Fitting a minibinder to a bacterial DUF5655 protein

The site on this bacterial DUF5655 domain-containing protein posed an awkward chemical problem. It lay mostly across beta strands covered in charged and polar side chains, with little hydrocarbon between them. Polar groups give up water when a binder covers them, so they need well-placed partners in return, while nonpolar groups need a close fit.

Target sequence: MFTVDSLIAGKDPVVQRIYDRLIDVLAGLGPIGQDAKKTSIHLTAGEGGTAFAGVHPRRAGILLNVRTSAPIESPRVRKLEQVSRSRFHNEILLNAPEEVDAELAGWLGEAYGLSKPAD

Starting binder, a helical protein of 72 residues: DEEEELEFLKERLRRNPESVKQMTEESLFELVDEMPEEDQDKMEELWEEYEEEGDEEALREFLRILEEWVEQ

Folding the sequences together gives this model.
């Protein structure tokens, strides 16, 4: 069984600080599921939903994947990949908690909204 | 949906193996997650050698194994 704690254990303390800041910012969007996999944490809109973001811990940072319906056009996106007819992966490296800012929160909010099940 | 994305990635990689170089880590590990557990452990070790040590041969081996697995 994998946990958020086990994925961050042994990393530079900044990794936990980035993750905590990320979760704190996301709490305003609605229910957040944190599904720890073998090497990453999937962030979902509530329990059992599809992921809107993926967290990949580094030794001293977090590689964040944000799932969108259109490319994020920003130099912060180090790699952009179309992964279906209508979805994109946007890879963003976070090295400090301050990089979890209003701009990133906006992108995550759009991703969150796309991931919610239709009524 | 994730199953549709997974099949899209596999078909793209089968059609054009060079596309593996353009994949995000998220997509690479979605494919790795389908492998048997001991193969997943090996892929994780290769990725860490690449990411932490800059071992380009580890990256090449990671990608070669992934491509081979998808072609099955």
């Amino acid at each position: 069984m994998f946990t958020v704690d086990s994925l961050i254990a042994g990393k530079d303390p900044v990794v936990q600080r980035i993750y905590d800041r990320l979760i704190d910012v996301l709490a305003g969007l609605g229910p957040i599921g944190q599904d720890a996999k073998k090497t990453s944490i999937h962030l979902t809109a509530g329990e059992g939903g599809t992921a809107f973001a993926g967290v990949h811990p580094r030794r001293a940072g977090i590689l964040l994947n944000v799932r969108t319906s259109a490319p994020i056009e920003s130099p912060r996106v180090r790699k952009l990949e179309q992964v279906s007819r209508s979805r994109f992966h946007n890879e963003i490296l976070l090295n400090a908690p301050e990089e979890v800012d209003a701009e990133l929160a906006g992108w995550l909010g759009e991703a969150y909204g796309l991931s919610k099940p239709a009524d | 949906d994730e199953e549709e994305e997974l099949e899209f990635l596999k078909e793209r990689l089968r059609r054009n193996p060079e596309s593996v170089k353009q994949m995000t880590e998220e997509s690479l590990f979605e494919l790795v997650d389908e492998m048997p557990e001991e193969d997943q452990d090996k892929m994780e070790e290769l990725w860490e050698e690449y990411e932490e040590e800059g071992d380009e041969e580890a990256l090449r081996e990671f990608l070669r194994i992934l491509e081979e697995w998808v072609e099955q």

In the starting model, the binder's first helix lay over target Val83. The binder's loop around Thr24 and the start of its third helix met target His56, Glu81, His89 and Glu91, and its fourth helix reached target Lys38, Thr39 and Arg58. All structures and binding outcomes here were computer predictions, with nothing measured at the bench. Each candidate was made by mutating the best design up to that point, called the parent sequence, and was compared with it.

1. Together, E5F and E52D were predicted to be highly unfavorable for binding. In the binder's first helix, Phe5 rested against target Val83, as Glu5 had, and in the fourth, Asp52 kept the salt bridge to target Arg59. The visible losses came elsewhere: binder Glu25 and Glu26 gave up hydrogen bonds to target His56 and His42, respectively. A bulky ring or a shorter acid may have shifted the binder, but their effects could not be separated. The parent sequence stayed as it was.

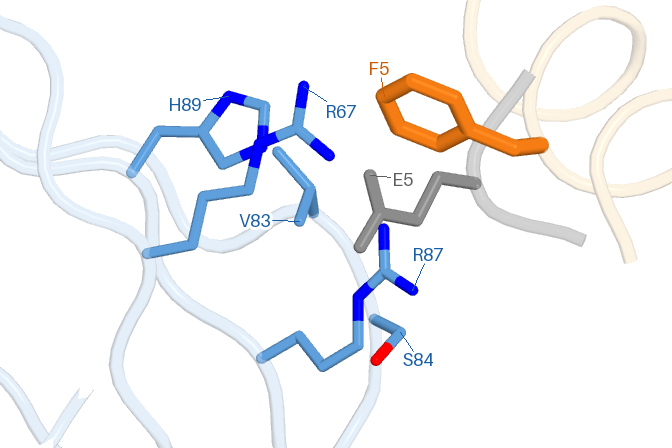
E5F near target Arg67, Val83 and Ser84, with the old side chain in gray, the new one in orange and target residues in blue. In every panel, a dashed line is a polar contact in that particular model; the text goes by what most predictions agree on, which may be fewer bonds.

2. The binder bearing E5I was predicted to stick to the target better than the parent sequence. Ile5 kept the contact with target Val83 and also leaned against Arg67. Isoleucine probably suited the spot because it offered compact hydrocarbon to a valine and to arginine's long stem, without bringing a charge next to a nonpolar surface. Binder Glu4 also gained contact with target Ser84, while binder Glu26 lost its salt bridge to Arg67. E5I entered the parent sequence.

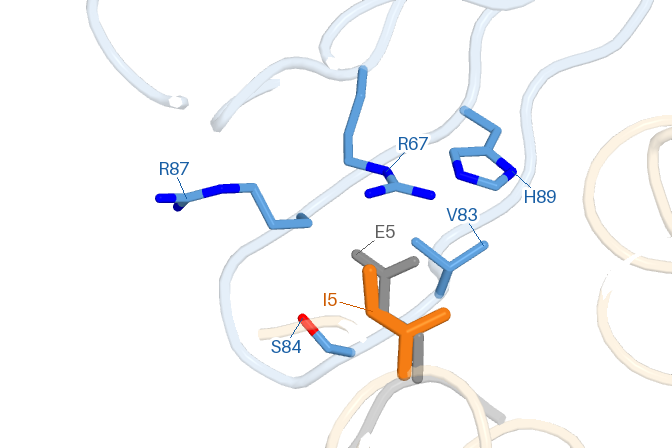
E5I with target Arg67, Val83, Ser84 and His89.

3. Carrying E26T, E44V and E51I, the binder showed improved predicted binding. At the start of the third helix, Thr26 kept a hydrogen bond to target His56, traded the one to His42 for one to Asn65, and still nestled against Asn65 and His89. In the fourth helix, Val44 took over the glutamate's contacts with target Lys38 and Thr39, and Ile51 lay against target Arg58 in place of a salt bridge. Binder Glu25 lost touch with target Leu63. Shedding charge while keeping contact may have lowered the cost of displacing water, though no mutation could be credited individually. All three were carried forward.

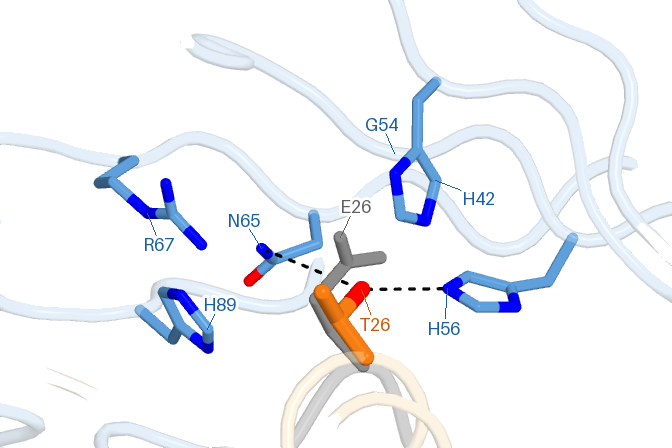
E26T among target His42, His56, Asn65 and His89.

4. The model suggested that D1N, E2Q and E30D left affinity about where it was. At the binder's tip, Asn1 only grazed target Thr50, much as Asp1 had. Gln2 replaced a salt bridge to target Arg67 with a hydrogen bond, and Asp30, in the third helix, kept its own salt bridge to that arginine. Arg67 thus retained polar partners, which may explain the small effect. None of these mutations was kept.

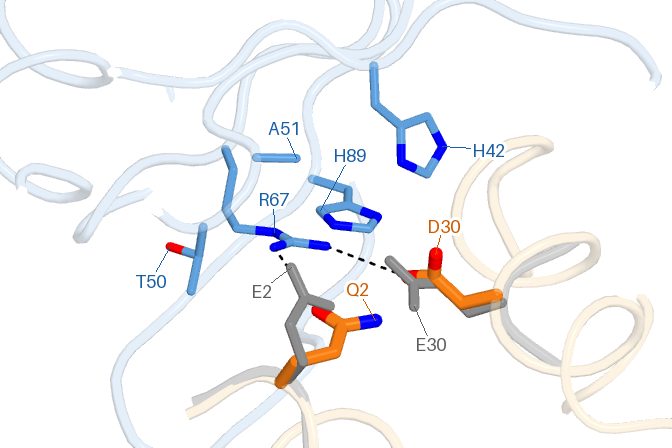
E2Q and E30D with target Thr50, Arg67 and His89.

5. L6I was unfavorable for predicted binding. Neither leucine nor isoleucine at this position in the binder's first helix touched the target consistently, so the contacts did not explain the result. Isoleucine branches closer to the backbone and might have disturbed how the helix sat against the rest of the binder. Leu6 stayed.

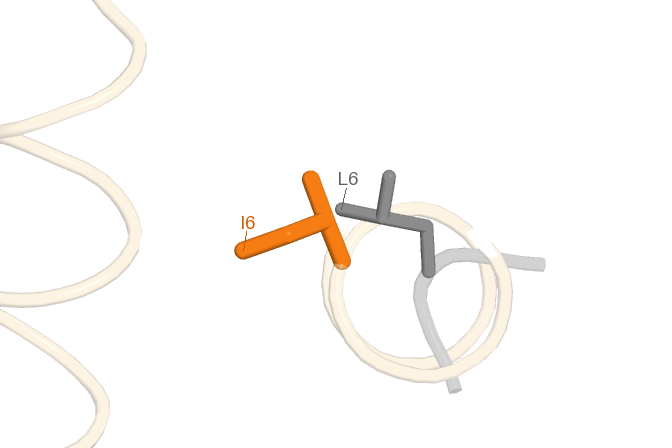
L6I in the binder, with no target residue close enough to be drawn.

6. With E4Q, L9V and T24R, the binder was expected to stick far worse than the parent sequence. The model could not place it reliably, so only the old contacts offered clues. In the first helix, Glu4 had touched target Ser84 and Leu9 had covered Val83. Thr24, in the loop, had been tucked against target Lys79, His89 and Glu91, hydrogen bonding to Glu81 and His89. A long arginine could plausibly have overfilled that space, although the other mutations may have contributed. The candidate was dropped.

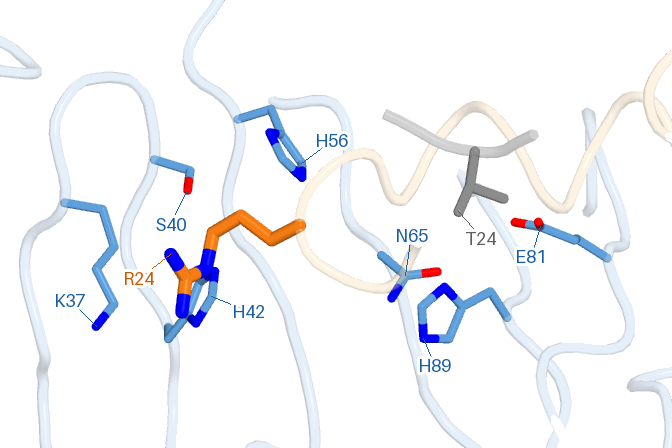
T24R, laid onto the earlier design's pose, with target His56, Asn65, Glu81 and His89.

7. A binder carrying L13I and E30M came out improved in predicted binding. Position 13, in the first helix, made no lasting contact with the target as either residue. Met30 gave up the glutamate's salt bridge to target Arg67 and only brushed Arg67 and His89, while binder Lys21 lost a backbone hydrogen bond to target Lys79. These contacts did not account for the gain, but they showed that a candidate could advance without that salt bridge. Both mutations joined the parent sequence.

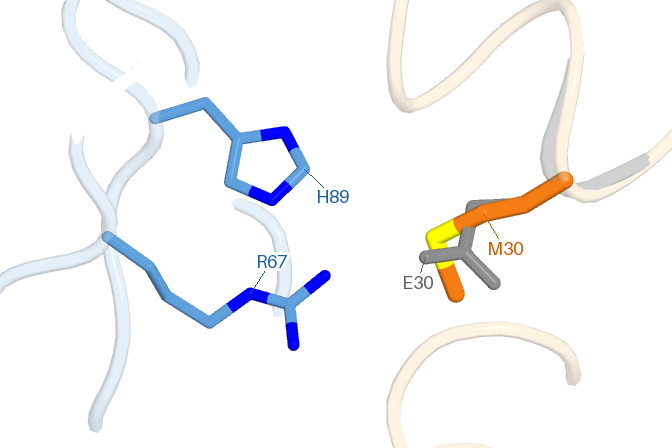
E30M beside target Arg67 and His89.

8. The model suggested that I5L with F29L left affinity lower than before. Leu5 touched target Arg67 and Val83, just as Ile5 had. In the third helix, Leu29 settled against target Thr39 and His56, where Phe29 had only skimmed Thr39. Binder Glu25 and Thr26 gained contacts too, but binder Thr24 lost its hydrogen bond and close fit to target His89, and binder Phe8 left target Gln82. Those losses may have outweighed the gains, and either mutation could have caused them. Ile5 and Phe29 remained.

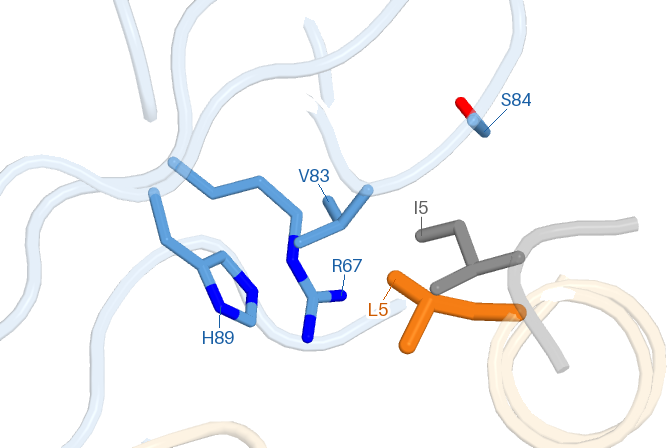
I5L with target Arg67, Val83, Ser84 and His89.

9. The combination of D1Y, L9W and E37W was computed to be strongly unfavorable for binding. Tyr1 made fuller contact with target Thr50. Trp9 kept the leucine's contact with target Val83, reached His89 and hydrogen bonded to Glu81, while Trp37, in the fourth helix, forfeited a salt bridge to target Lys38. Despite new contacts elsewhere, binder Thr24 again lost its hydrogen bond to His89, binder Arg12 no longer lay against Glu81, and binder Phe8 slipped off target Gln82. The large ring at position 9 may have crowded its neighbors, but it was not tested alone. Nothing was carried forward.

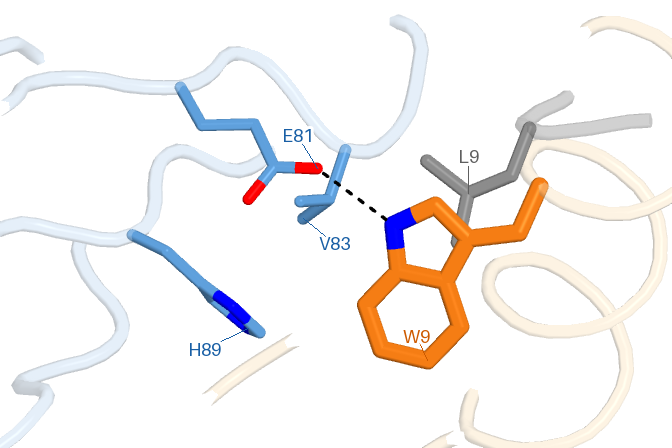
L9W with target Glu81, Val83 and His89.

10. The binder bearing S27T was predicted to hold the target far less well than the parent sequence. Near the start of the third helix, Thr27 preserved the serine's hydrogen bonds to target Glu81 and His89, and also pressed against Glu81. However, binder Thr24 lost both its hydrogen bond and its close contact with His89, and binder Arg12 stopped resting on Glu81. Gains at binder Glu25 and Thr26 did not compensate. Threonine differs from serine by just a methyl group, which suggested that this polar cluster had almost no spare room. Ser27 was retained.

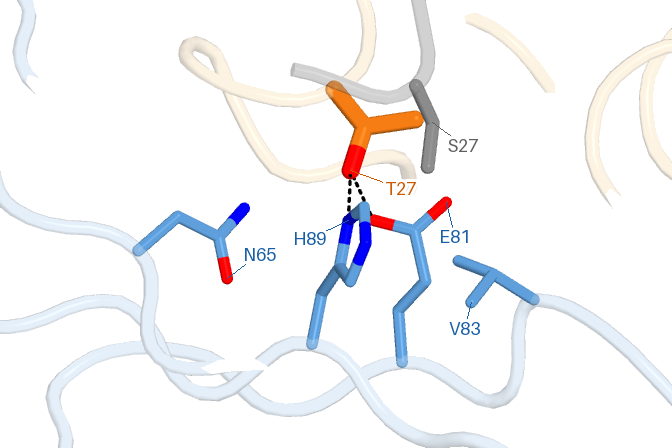
S27T among target Asn65, Glu81, Val83 and His89.

11. Carrying Q22G, the binder was essentially unchanged in predicted binding. Gln22, in the second helix, had only fleeting contact with target Lys79 and Glu81, and the same was true of glycine. Removing the side chain apparently took away little that the interface used. The parent sequence kept Gln22.

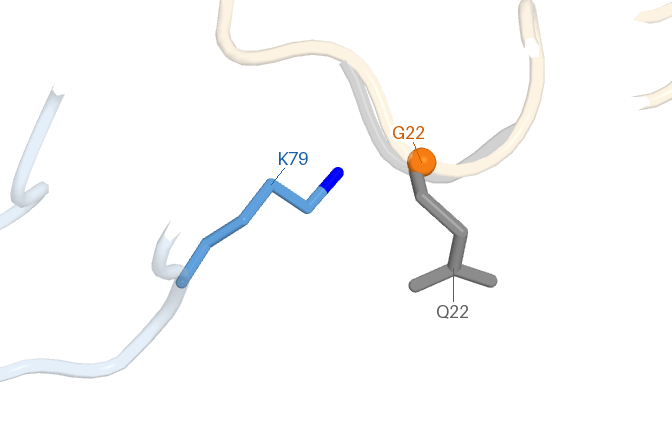
Q22G near target Lys79.

12. According to the model, R12Y and T24F left affinity far lower than before. No trustworthy bound arrangement emerged. In the parent sequence, binder Arg12 had formed a salt bridge with target Glu81 and a hydrogen bond to the backbone of Gln82, and tyrosine could not supply its positive charge. Phenylalanine at position 24 added bulk and removed the hydroxyl from a spot where Thr24 had bonded to target Glu81 and His89. Either change could have disrupted this region, and both were discarded.

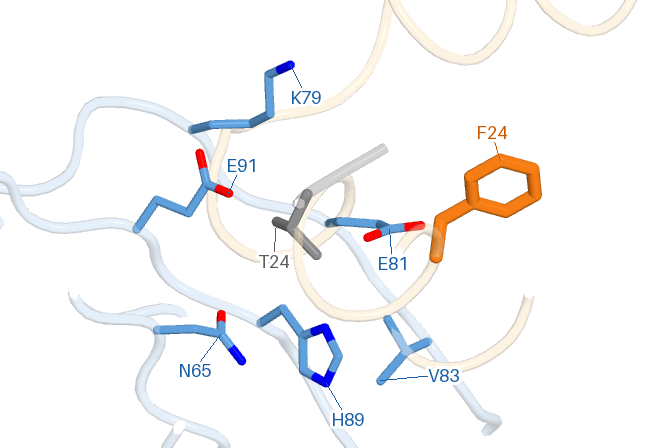
T24F, laid onto the earlier design's pose, with target Lys79, Glu81, His89 and Glu91.

13. Q22R was neutral for predicted binding. Like glutamine, the binder's new arginine stayed at the fringe of target Lys79 and Glu81, and it formed no salt bridge with the glutamate. Since glycine had behaved similarly, position 22 appeared to care little about size or charge. The mutation was not adopted.

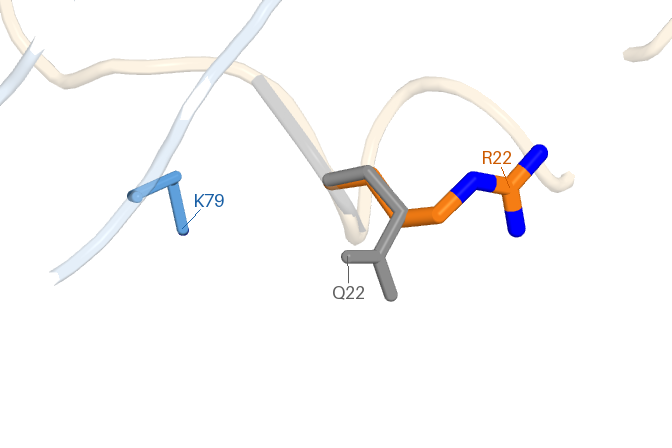
Q22R near target Lys79.

14. The binder bearing D41E was expected to stick about as well as the parent sequence. In the fourth helix, Asp41 had formed a salt bridge with target Lys38, whereas the longer Glu41 found no regular partner. An ion pair on a flexible loop lysine may be worth little when water competes for both charges, and binder Glu37 also paired with that lysine. Asp41 stayed.

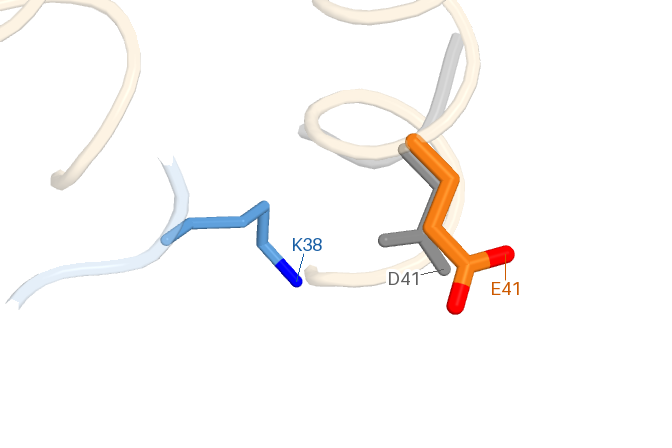
D41E near target Lys38.

15. With F8N, the binder was impaired in predicted binding. The ring of Phe8, in the first helix, had spread across target Gln82, Val83 and Ser84. Asn8 offered a hydrogen bond to the backbone of Val83 instead. Binder Arg12 also lost its close fit to target Glu81, and binder Glu37 its salt bridge to target Lys38. A small amide was apparently a poor exchange for broad nonpolar coverage of the strand, and Phe8 was kept.

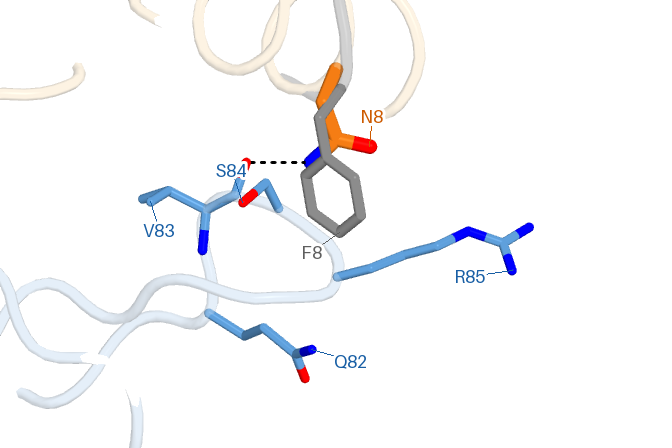
F8N with target Gln82, Val83, Ser84 and Arg85.

16. The model suggested that K21E left affinity roughly where it was. Position 21, in the binder's second helix, made only glancing contact with target Lys79 before and after. Reversing the charge might have attracted that lysine, but no salt bridge formed, perhaps because the side chain faced solvent. The parent sequence kept Lys21.

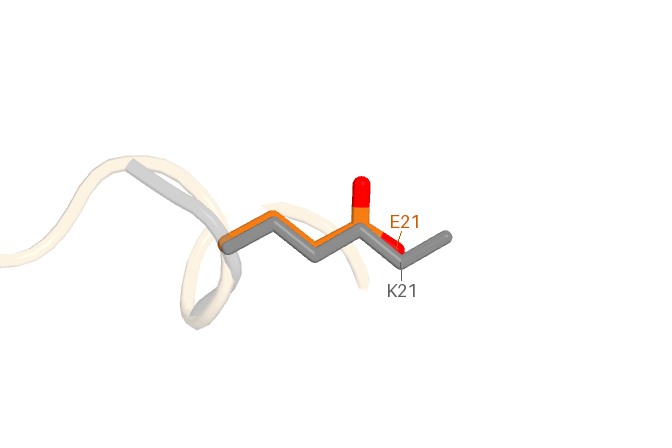
K21E in the binder, with no target residue close enough to be drawn.

17. D1N on its own was predicted to be neutral for binding. Both aspartate and asparagine at the binder's tip scarcely reached target Thr50. This agreed with candidate 4 and suggested that the charge there mattered little. Asp1 remained.

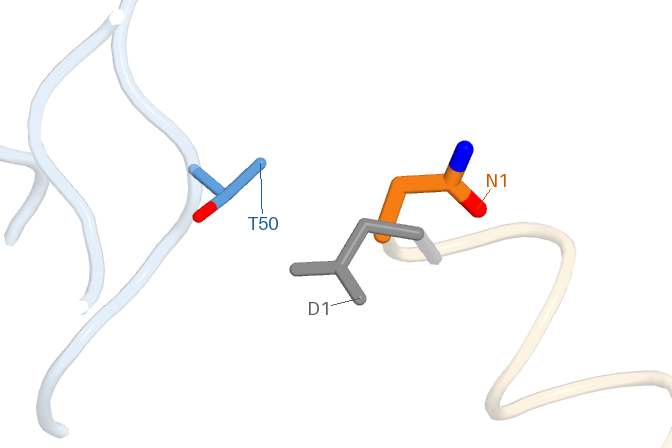
D1N near target Thr50.

The best design overall was candidate 7, which combined E5I, L13I, E26T, E30M, E44V and E51I. Its predicted binding was far better than that of the starting binder, and its interface was modelled with confidence.

Final binder: DEEEILEFLKERIRRNPESVKQMTETSLFMLVDEMPEEDQDKMVELWEEYIEEGDEEALREFLRILEEWVEQ

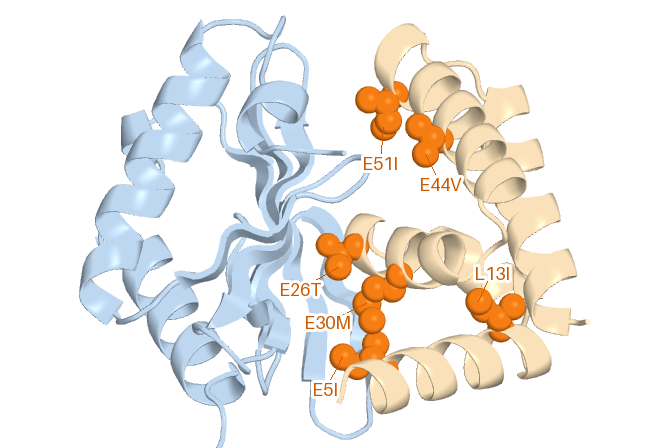
The whole final complex, with the target in pale blue, the binder in pale orange and side chains that differ from the start as orange spheres.

For this target, the predictions favored nonpolar coverage around Val83 next to a closely fitted polar cluster around Glu81 and His89. The binder's Ile5, Phe8 and Leu9 supplied the coverage, with the most direct evidence for isoleucine over glutamate at position 5 and a ring over a small amide at position 8. The cluster drew on the binder's positively charged Arg12, the small hydroxyl side chains of Thr24 and Ser27, and the backbone of Met23 and Thr24. Beside it, binder Glu25 paired with target His56 and Arg58, and binder Thr26 with His56 and Asn65. Nonpolar Val44, Ile51 and Met30 suited the edges, although each arrived with other mutations, while binder positions 1, 21, 22 and 41 tolerated the changes tried.

The predictions argued against extra bulk in the cluster, even a methyl group at position 27, and against isoleucine at position 6. Candidates with larger residues at positions 9 or 24 also fared badly, as did the one with phenylalanine at position 5, though always alongside other changes. Whenever binder Thr24 lost its hydrogen bond to target His89, predicted binding fell despite new contacts elsewhere, so the models favored protecting that geometry over adding contacts around it.